Sixteen variants of a nanobody against a bacterial response regulator

The target is a response regulator receiver protein from the bacterium Sphaerobacter, and the sequence shown may be only one domain of it. Proteins of this family typically take part in bacterial signalling, receiving a phosphate group from a partner kinase.

Target sequence: MQYSHAMKDVAMQFVLLDPNPDSAAEVRYVLSEAGHDVALATTIDEACRAAVLTSPDAVLVSTTATQIDVRLLRDKLQQLNYTGPILRIEPGME

The binder is a nanobody, a single antibody domain that contacts its target mostly through three loops, CDR1 to CDR3. Residues in both chains are numbered sequentially along the sequence shown.

Starting binder sequence: QVQLQESGGGLVQAGGSLRLSCAASGSISSNDAMGWYRQAPGKQREFVAISFGPATFYAGSVKGRFTISRDNAKNTVYLQMNSLEPEDTAVYYCNVQTPTEEYWGQGTQVTVSA

Predicted structure:
């Protein structure tokens, strides 16, 4: 049973900051199956470059990436005119 | 300033269902993320589900059994929990994430008996 009217089929754009490539690929796979585009980044600088190139709806940070300074990420994104949220998610899509 | 009020927790037998609600008071935008985390005794708080615009995110352990939904007119997020297992026993916390702030509810207990 498909719920076409419960989903608008609007592709969203995300940047995923996750230094672990296996967990990042897992999250990207799940989001791509839902029709969204995900740019991967392993560092804050990569995430900022991806945000400029793709203009994401949200920046996602893996909760297992404990070394990521989310405050620094937020400050840099704001300097680049990013106005969306930073969402903390846990990889575990298997 | 945002205040969050959870409801709908309780005791249920394995295989049963519960529906959690979280109403937000104060100024939130339809562009703010709303979601659920949970913490079982002796464990770290873990992600359950987030609703952000047309996108939904689920932890692997609840995918297919839990459904998040949102009523923007009421500033309320819901978690429909089906096929509950004893391992789902935890305090469930509502969460709102804005670009600048993160808000948490006080939690509602869900207990699933075998």
């Amino acid at each position: 049973m498909q719920y076409s009217h419960a989903m608008k089929d609007v592709a969203m754009q995300f940047v995923l900051l996750d230094p672990n490539p296996d967990s990042a690929a897992e999250v990207r796979y799940v989001l791509s199956e839902a029709g969204h585009d995900v740019a991967l980044a392993t560092t804050i600088d990569e995430a900022c470059r991806a945000a400029v190139l793709t203009s994401p709806d949200a920046v996602l940070v893996s909760t297992t990436a404990t070394q990521i300074d989310v405050r620094l990420l937020r400050d840099k994104l704001q300097q680049l005119n990013y106005t969306g949220p930073i969402l903390r998610i846990e990889p575990g899509m298997e | 300033q945002v205040q969050l009020q959870e409801s709908g927790g309780g005791l249920v037998q394995a295989g049963g269902s519960l529906r959690l609600s979280c109403a937000a008071s104060g100024s939130i935008s339809s562009n703010d993320a709303m979601g659920w985390y949970r913490q079982a005794p002796g464990k770290q708080r873990e992600f359950v589900a987030i609703s952000f615009g047309p996108a939904t995110f689920y932890a692997g352990s609840v995918k297919g059994r839990f459904t998040i939904s949102r009523d923007n007119a009421k500033n309320t997020v819901y978690l429909q929990m089906n096929s509950l297992e004893p391992e789902d026993t935890a305090v469930y916390y509502c969460n709102v994430q804005t670009p600048t702030e993160e808000y948490w509810g006080q939690g509602t207990q869900v207990t699933v008996s075998a």

The site on the target combines a greasy patch (Met12, Phe14, Leu31, Ala58, Leu60, Leu87, Ile89) with a more polar side that includes Arg74, Gln78, Arg88 and Glu90. In the starting model, binder Phe52 and Phe57, both in CDR2, lie on the greasy patch. CDR3 runs past target Gly84 and Leu87, and its Glu102 forms a salt bridge with target Arg88. Binder Tyr37, in the framework, uses its side chain to hydrogen-bond the backbone of Arg88. The structures and binding effects described here are plausible, but they are computed predictions, not measurements.

Each variant is compared with the incumbent, the best design so far. The starting binder is the first incumbent.

Q: Two CDR2 residues become tryptophan, F52W and Y58W. Does the larger aromatic side chain help?

A: This variant is predicted to bind more weakly, so the incumbent stays. Phe52 covers target Met12, Phe14, Asp57, Ala58, Pro85 and Leu87, while Tyr58 only grazes Met93. The variant has no reliable modelled placement, so its new contacts can't be read. Tryptophan may be too bulky for the space Phe52 fills, but either change could be responsible.

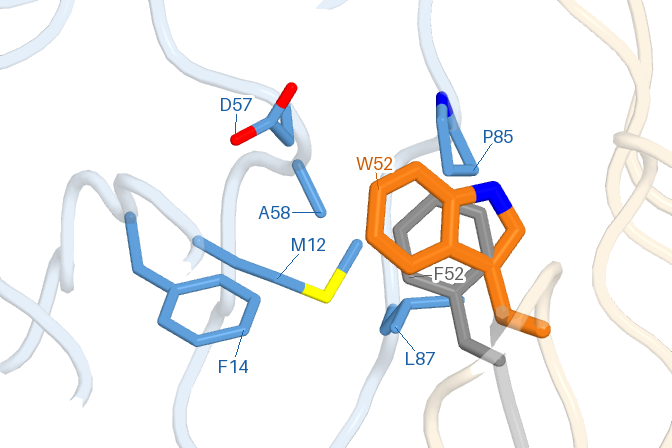
F52W beside target Met12, Phe14, Asp57, Ala58, Pro85 and Leu87, with the old side chain in gray, the new one in orange and the target's residues in blue. Each close-up shows one of several predicted models, with close polar atoms joined by dashes; some don't hold up in repeat predictions, and the text doesn't count them.

Q: F57Y, also in CDR2, adds one hydroxyl group to an aromatic ring. Is that tolerated?

A: The variant scores below the incumbent, which is kept. Phe57 rests against target Phe14, Leu31 and Leu60, all greasy. The model doesn't settle on a dependable pose for Tyr57. A likely reason is that the added polar group is poorly matched to these surroundings.

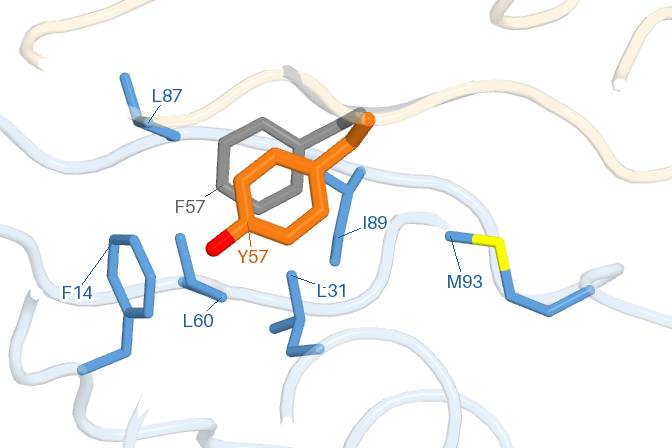
F57Y, with the variant laid onto the earlier design's pose, near target Phe14, Leu31, Leu60, Leu87, Ile89 and Met93.

Q: Two prolines are replaced, P54S in CDR2 and P99G in CDR3. What happens when both loops lose one?

A: The variant outperforms the incumbent in silico by a large margin and takes its place, so Ser54 and Gly99 are carried forward. Pro54 touched target Met12; the side chain of Ser54 instead hydrogen-bonds the backbone of Val10. Pro99 pressed on Gly84, whereas Gly99 makes only light contact there. Nearby, Ala55 now reaches His36, and the Gln97 side chain hydrogen-bonds the backbone of Ile86. Losing the rigid prolines may let the loops settle better, but the two changes can't be separated.

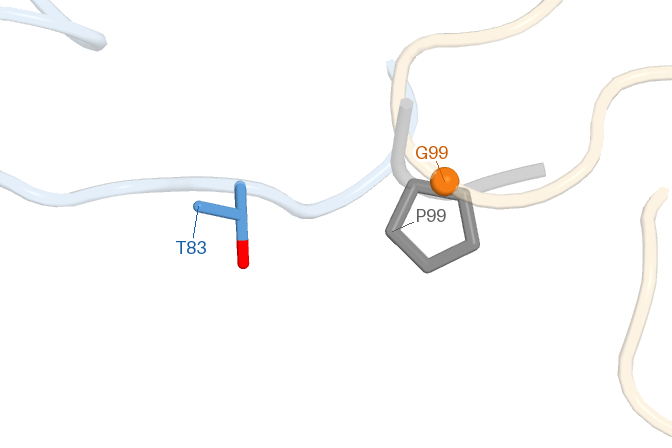
P99G near target Thr83, with the old binder laid onto the new pose.

Q: F52Y and A55E put a hydroxyl and a negative charge into CDR2. How does the pair fare?

A: It scores far below the incumbent, which remains. Phe52 still covers its greasy patch, and Ala55 sits against target Phe14 and His36. Neither new side chain can be placed with confidence. A charge beside Phe14 is probably unwelcome, though the share due to each change is unknown.

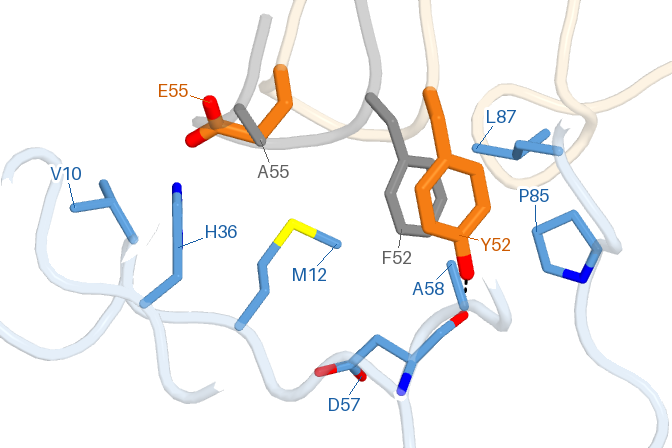
F52Y and A55E near target Val10, Met12, His36, Asp57, Ala58, Pro85 and Leu87.

Q: F57D swaps a large greasy side chain for a small charged one. What does position 57 make of it?

A: The variant is predicted to bind much more weakly, and the incumbent is unchanged. Phe57 packs against target Phe14, Leu31, Leu60 and Ile89, and no trustworthy pose shows Asp57 replacing those contacts. The simplest inference is that a negative charge is a poor substitute for a greasy ring here.

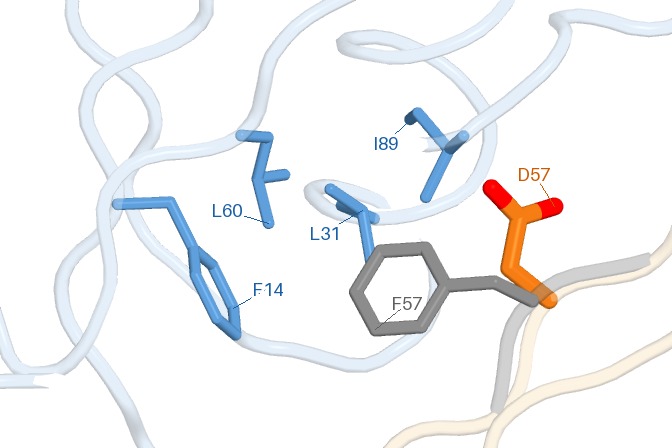
F57D, with the variant laid onto the earlier design's pose, near target Phe14, Leu31, Leu60 and Ile89.

Q: Y58H in CDR2 is combined with G99V in CDR3. Can position 99 carry a branched side chain?

A: This variant underperforms badly in silico, leaving the incumbent in place. Tyr58 has no steady contact to lose, and Gly99 lies lightly along target Thr83, Gly84 and Pro85. The variant's pose is too uncertain to interpret. Valine's added bulk may crowd that close approach, but Y58H could also contribute.

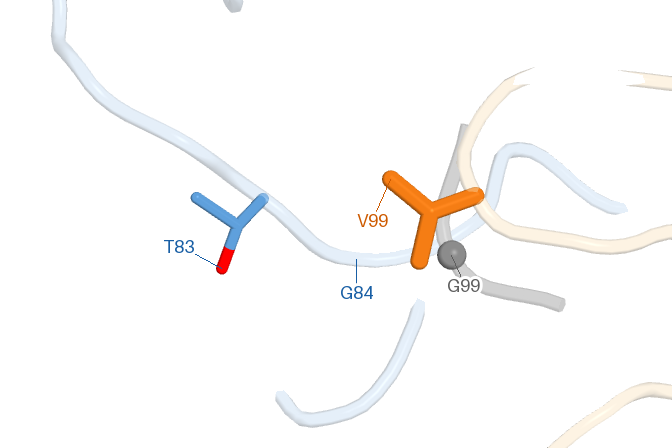
G99V near target Thr83 and Gly84.

Q: A55F places a large aromatic ring in CDR2 while Phe57 is still present. Is more greasy surface better?

A: The variant scores below the incumbent, so Ala55 stays. Ala55 touches target Phe14 and His36; Phe55 instead packs against Phe14, Leu31 and Leu60, while Phe57 loses its hold on Leu60. The two rings seem to compete for the same patch.

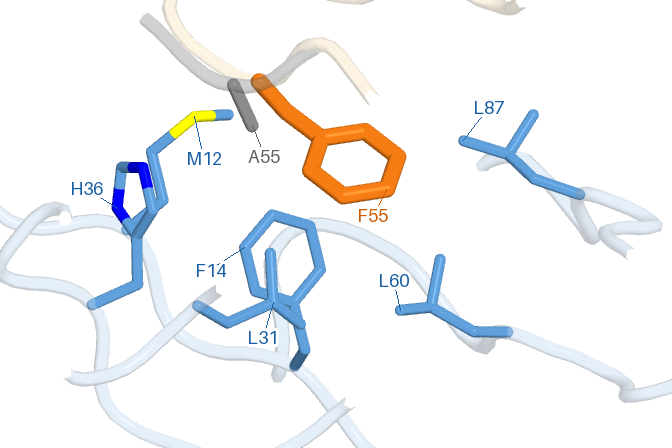
A55F near target Met12, Phe14, Leu31, His36, Leu60 and Leu87.

Q: F52M and G53S alter neighbouring CDR2 residues. Can a flexible greasy chain stand in for the ring?

A: The variant is predicted to bind more weakly, and the incumbent holds. Met52 keeps target Met12, Asp57, Ala58 and Pro85 but loses the contacts Phe52 made with Phe14 and Leu87. Ser53 gains packing on Met12, where Gly53 made only slight contact. Methionine may cover less of the patch than the flat ring, although G53S isn't tested separately.

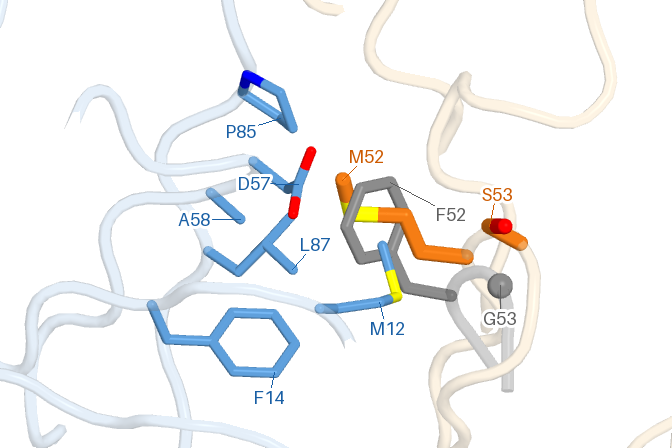
F52M and G53S near target Met12, Phe14, Asp57, Ala58, Pro85 and Leu87.

Q: F52G removes a side chain from CDR2, and Q97S shortens one in CDR3. How much do they matter?

A: The pair falls far below the incumbent, which is retained. Phe52 supplies broad greasy contact, while Gln97 packs on target Pro85 and its side chain hydrogen-bonds the backbone of Ile86. With no firm pose for the variant, the loss can't be divided between them, but glycine has no side chain with which to cover the patch.

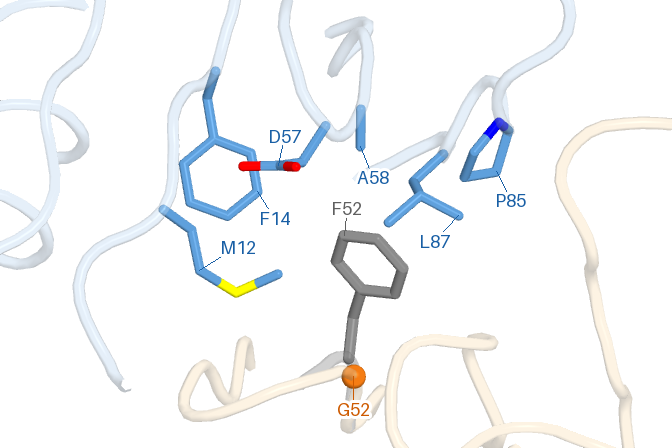
F52G, with the variant laid onto the earlier design's pose, near target Met12, Phe14, Asp57, Ala58, Pro85 and Leu87.

Q: A55F returns, this time with F57P. Does it matter what sits at position 57?

A: The variant outperforms the incumbent in silico and replaces it, so Phe55 and Pro57 are carried forward. Phe55 now packs on target Phe14, Leu31, Leu60, Leu87 and Met93, taking over much of the patch that Phe57 held. Pro57 rests on Met93, and the backbone of Tyr58 bonds with that of Glu94. A55F alone scored worse, so F57P appears to make room for Phe55; F57P alone is untested.

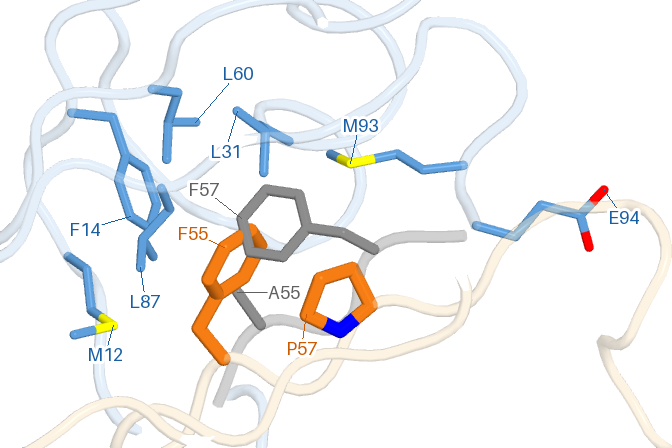
A55F and F57P near target Met12, Phe14, Leu31, Leu60, Leu87, Met93 and Glu94.

Q: E102T, in CDR3, exchanges a negative side chain for a small neutral one. Is the charge needed?

A: The variant is predicted to bind more weakly, and Glu102 stays with the incumbent. Glu102 forms a salt bridge with target Arg88, while Thr102 has no steady contact. Some packing by Tyr37, Phe52 and Gln97 also disappears. Loss of the opposite charge facing Arg88 is the likely cause.

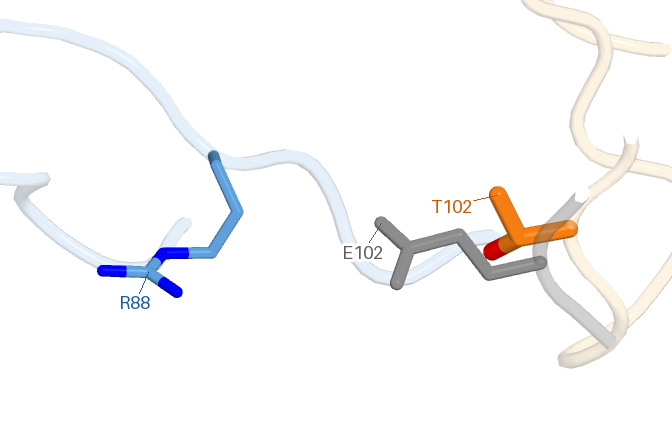
E102T near target Arg88.

Q: Y58F in CDR2 joins G99L in CDR3. Does extra greasy surface at position 99 pay off?

A: It scores far below the incumbent, which is kept. Phe58 preserves the backbone bond to target Glu94, and Leu99 gains packing on Thr83 and Gly84. Yet Gln97 loses Pro85, Thr100 loses Arg74, and Phe55 trades Leu60 for Met12. Leucine's bulk may disturb the rest of CDR3, but these contacts don't fully explain so large a drop, and Y58F may play a part.

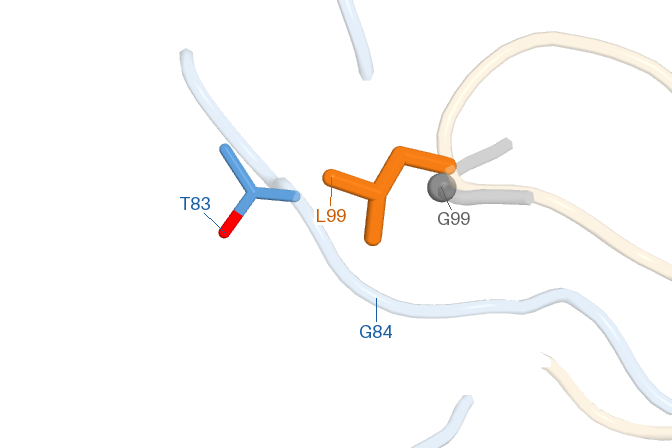
G99L near target Thr83 and Gly84.

Q: F52N and P57L change CDR2 at two positions. Can a polar side chain serve at 52?

A: The variant is predicted to bind far more weakly, so the incumbent stands. Phe52 packs on target Met12, Asp57, Ala58, Pro85 and Leu87, and Pro57 on Met93. The model gives no dependable placement for either replacement. Polar asparagine is a weak match for the greasy part of this surface, but P57L may share the blame.

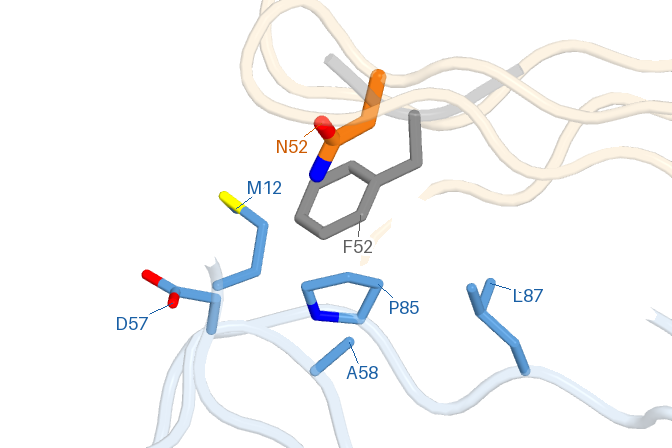
F52N near target Met12, Asp57, Ala58, Pro85 and Leu87.

Q: Q97D gives CDR3 a negative charge. Does the target have a use for it?

A: The variant scores above the incumbent and succeeds it, carrying Asp97 forward. Gln97 packed on target Pro85 and Ile86; Asp97 keeps Pro85 and the side-chain bond to the backbone of Ile86, and adds a salt bridge with Arg74. The backbone of Gly99 also bonds to Arg74, though Thr100 gives up some contact with Arg74 and Gln78. The new pairing of opposite charges probably drives the gain.

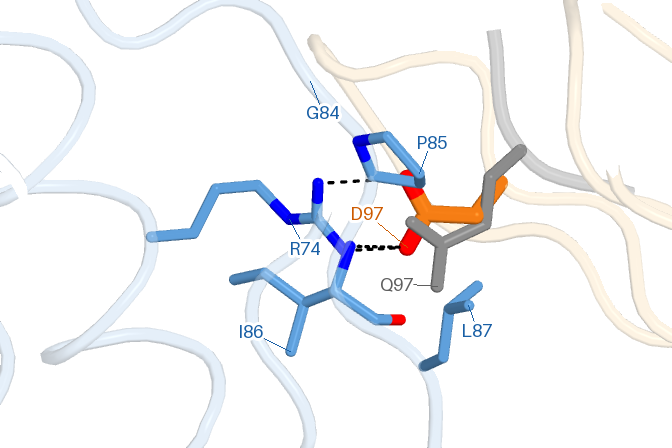
Q97D near target Arg74, Gly84, Pro85, Ile86 and Leu87.

Q: T100N and E102Q both fall in CDR3. Can a neutral amide replace the acid at 102?

A: The variant underperforms the incumbent in silico, so neither change is kept. Asn100 retains the backbone hydrogen bond to target Gln78. Gln102, however, loses the salt bridge with Arg88 and merely brushes Arg74, and Trp104 no longer packs on Arg88. The missing charge is the likelier reason, though T100N isn't ruled out.

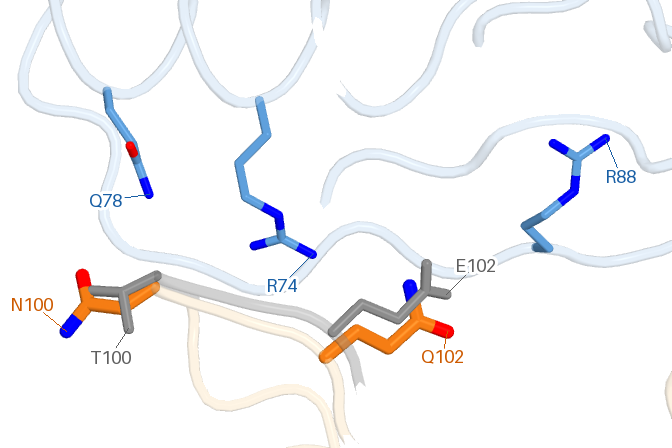
T100N and E102Q near target Arg74, Gln78 and Arg88.

Q: G99N tests a polar side chain at position 99, with nothing else altered. Is there room for it?

A: The variant is predicted to bind more weakly, and Gly99 is retained. The backbone of Gly99 bonds to target Arg74; that of Asn99 bonds to Gln78 instead, while its side chain packs on Thr83 and Thr98 takes over the bond to Arg74. Contacts are rearranged more than lost, so they don't clearly explain the result; the added size may strain the loop.

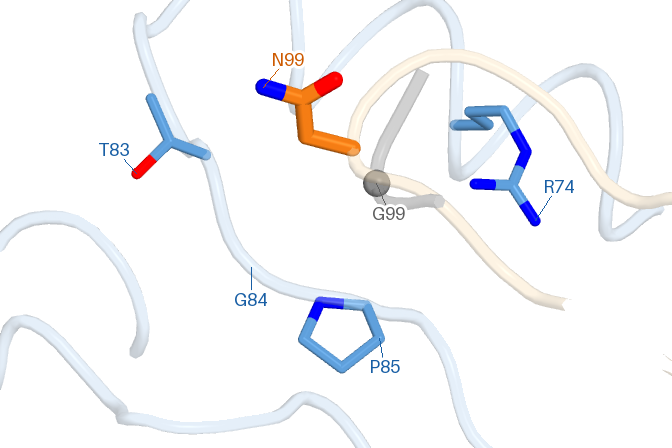
G99N near target Arg74, Thr83, Gly84 and Pro85.

The best design overall is therefore the Q97D variant, which differs from the starting binder by P54S, A55F, F57P, Q97D and P99G. It scores far above the start, and its modelled interface is confident.

Final binder sequence: QVQLQESGGGLVQAGGSLRLSCAASGSISSNDAMGWYRQAPGKQREFVAISFGSFTPYAGSVKGRFTISRDNAKNTVYLQMNSLEPEDTAVYYCNVDTGTEEYWGQGTQVTVSA

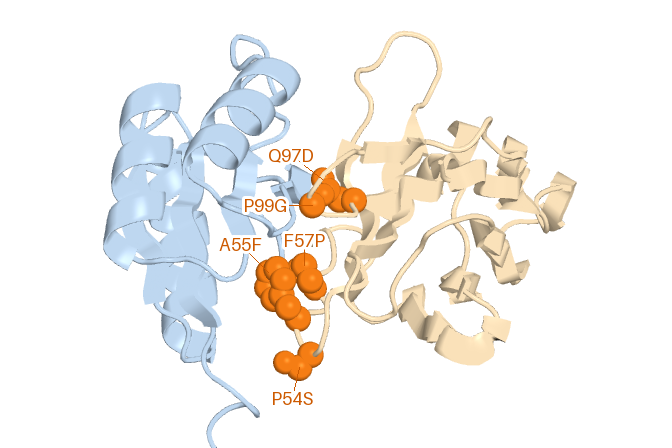
The whole final complex, with the target in pale blue, the binder in pale orange and the side chains that differ from the start as orange spheres.

What does this target want from a binder? The predictions favor a greasy aromatic core in CDR2. Phe52 covers Met12, Ala58, Pro85 and Leu87, and each replacement tried there (Trp, Tyr, Met, Gly, Asn) scores worse, though always alongside a second change. Phe55 fills the patch around Phe14, Leu31 and Leu87, but is favored only with Pro57 beside it. When residue 55 is alanine, Phe57 does that work, and tyrosine or aspartate at 57 is disfavored.

In CDR3, the predictions favor negative side chains facing the target's arginines: Asp97 toward Arg74 and Glu102 toward Arg88. Position 99 favors glycine. Asparagine alone lowers the score there, and valine and leucine do so in company with changes at 58. Ser54 arrived together with Gly99, so its own value remains open, as does the best side chain at 58, where the backbone makes the contact.

The predictions therefore advise against placing charge in the greasy patch, crowding it with phenylalanine at both 55 and 57, neutralizing Glu102, or adding bulk at 99.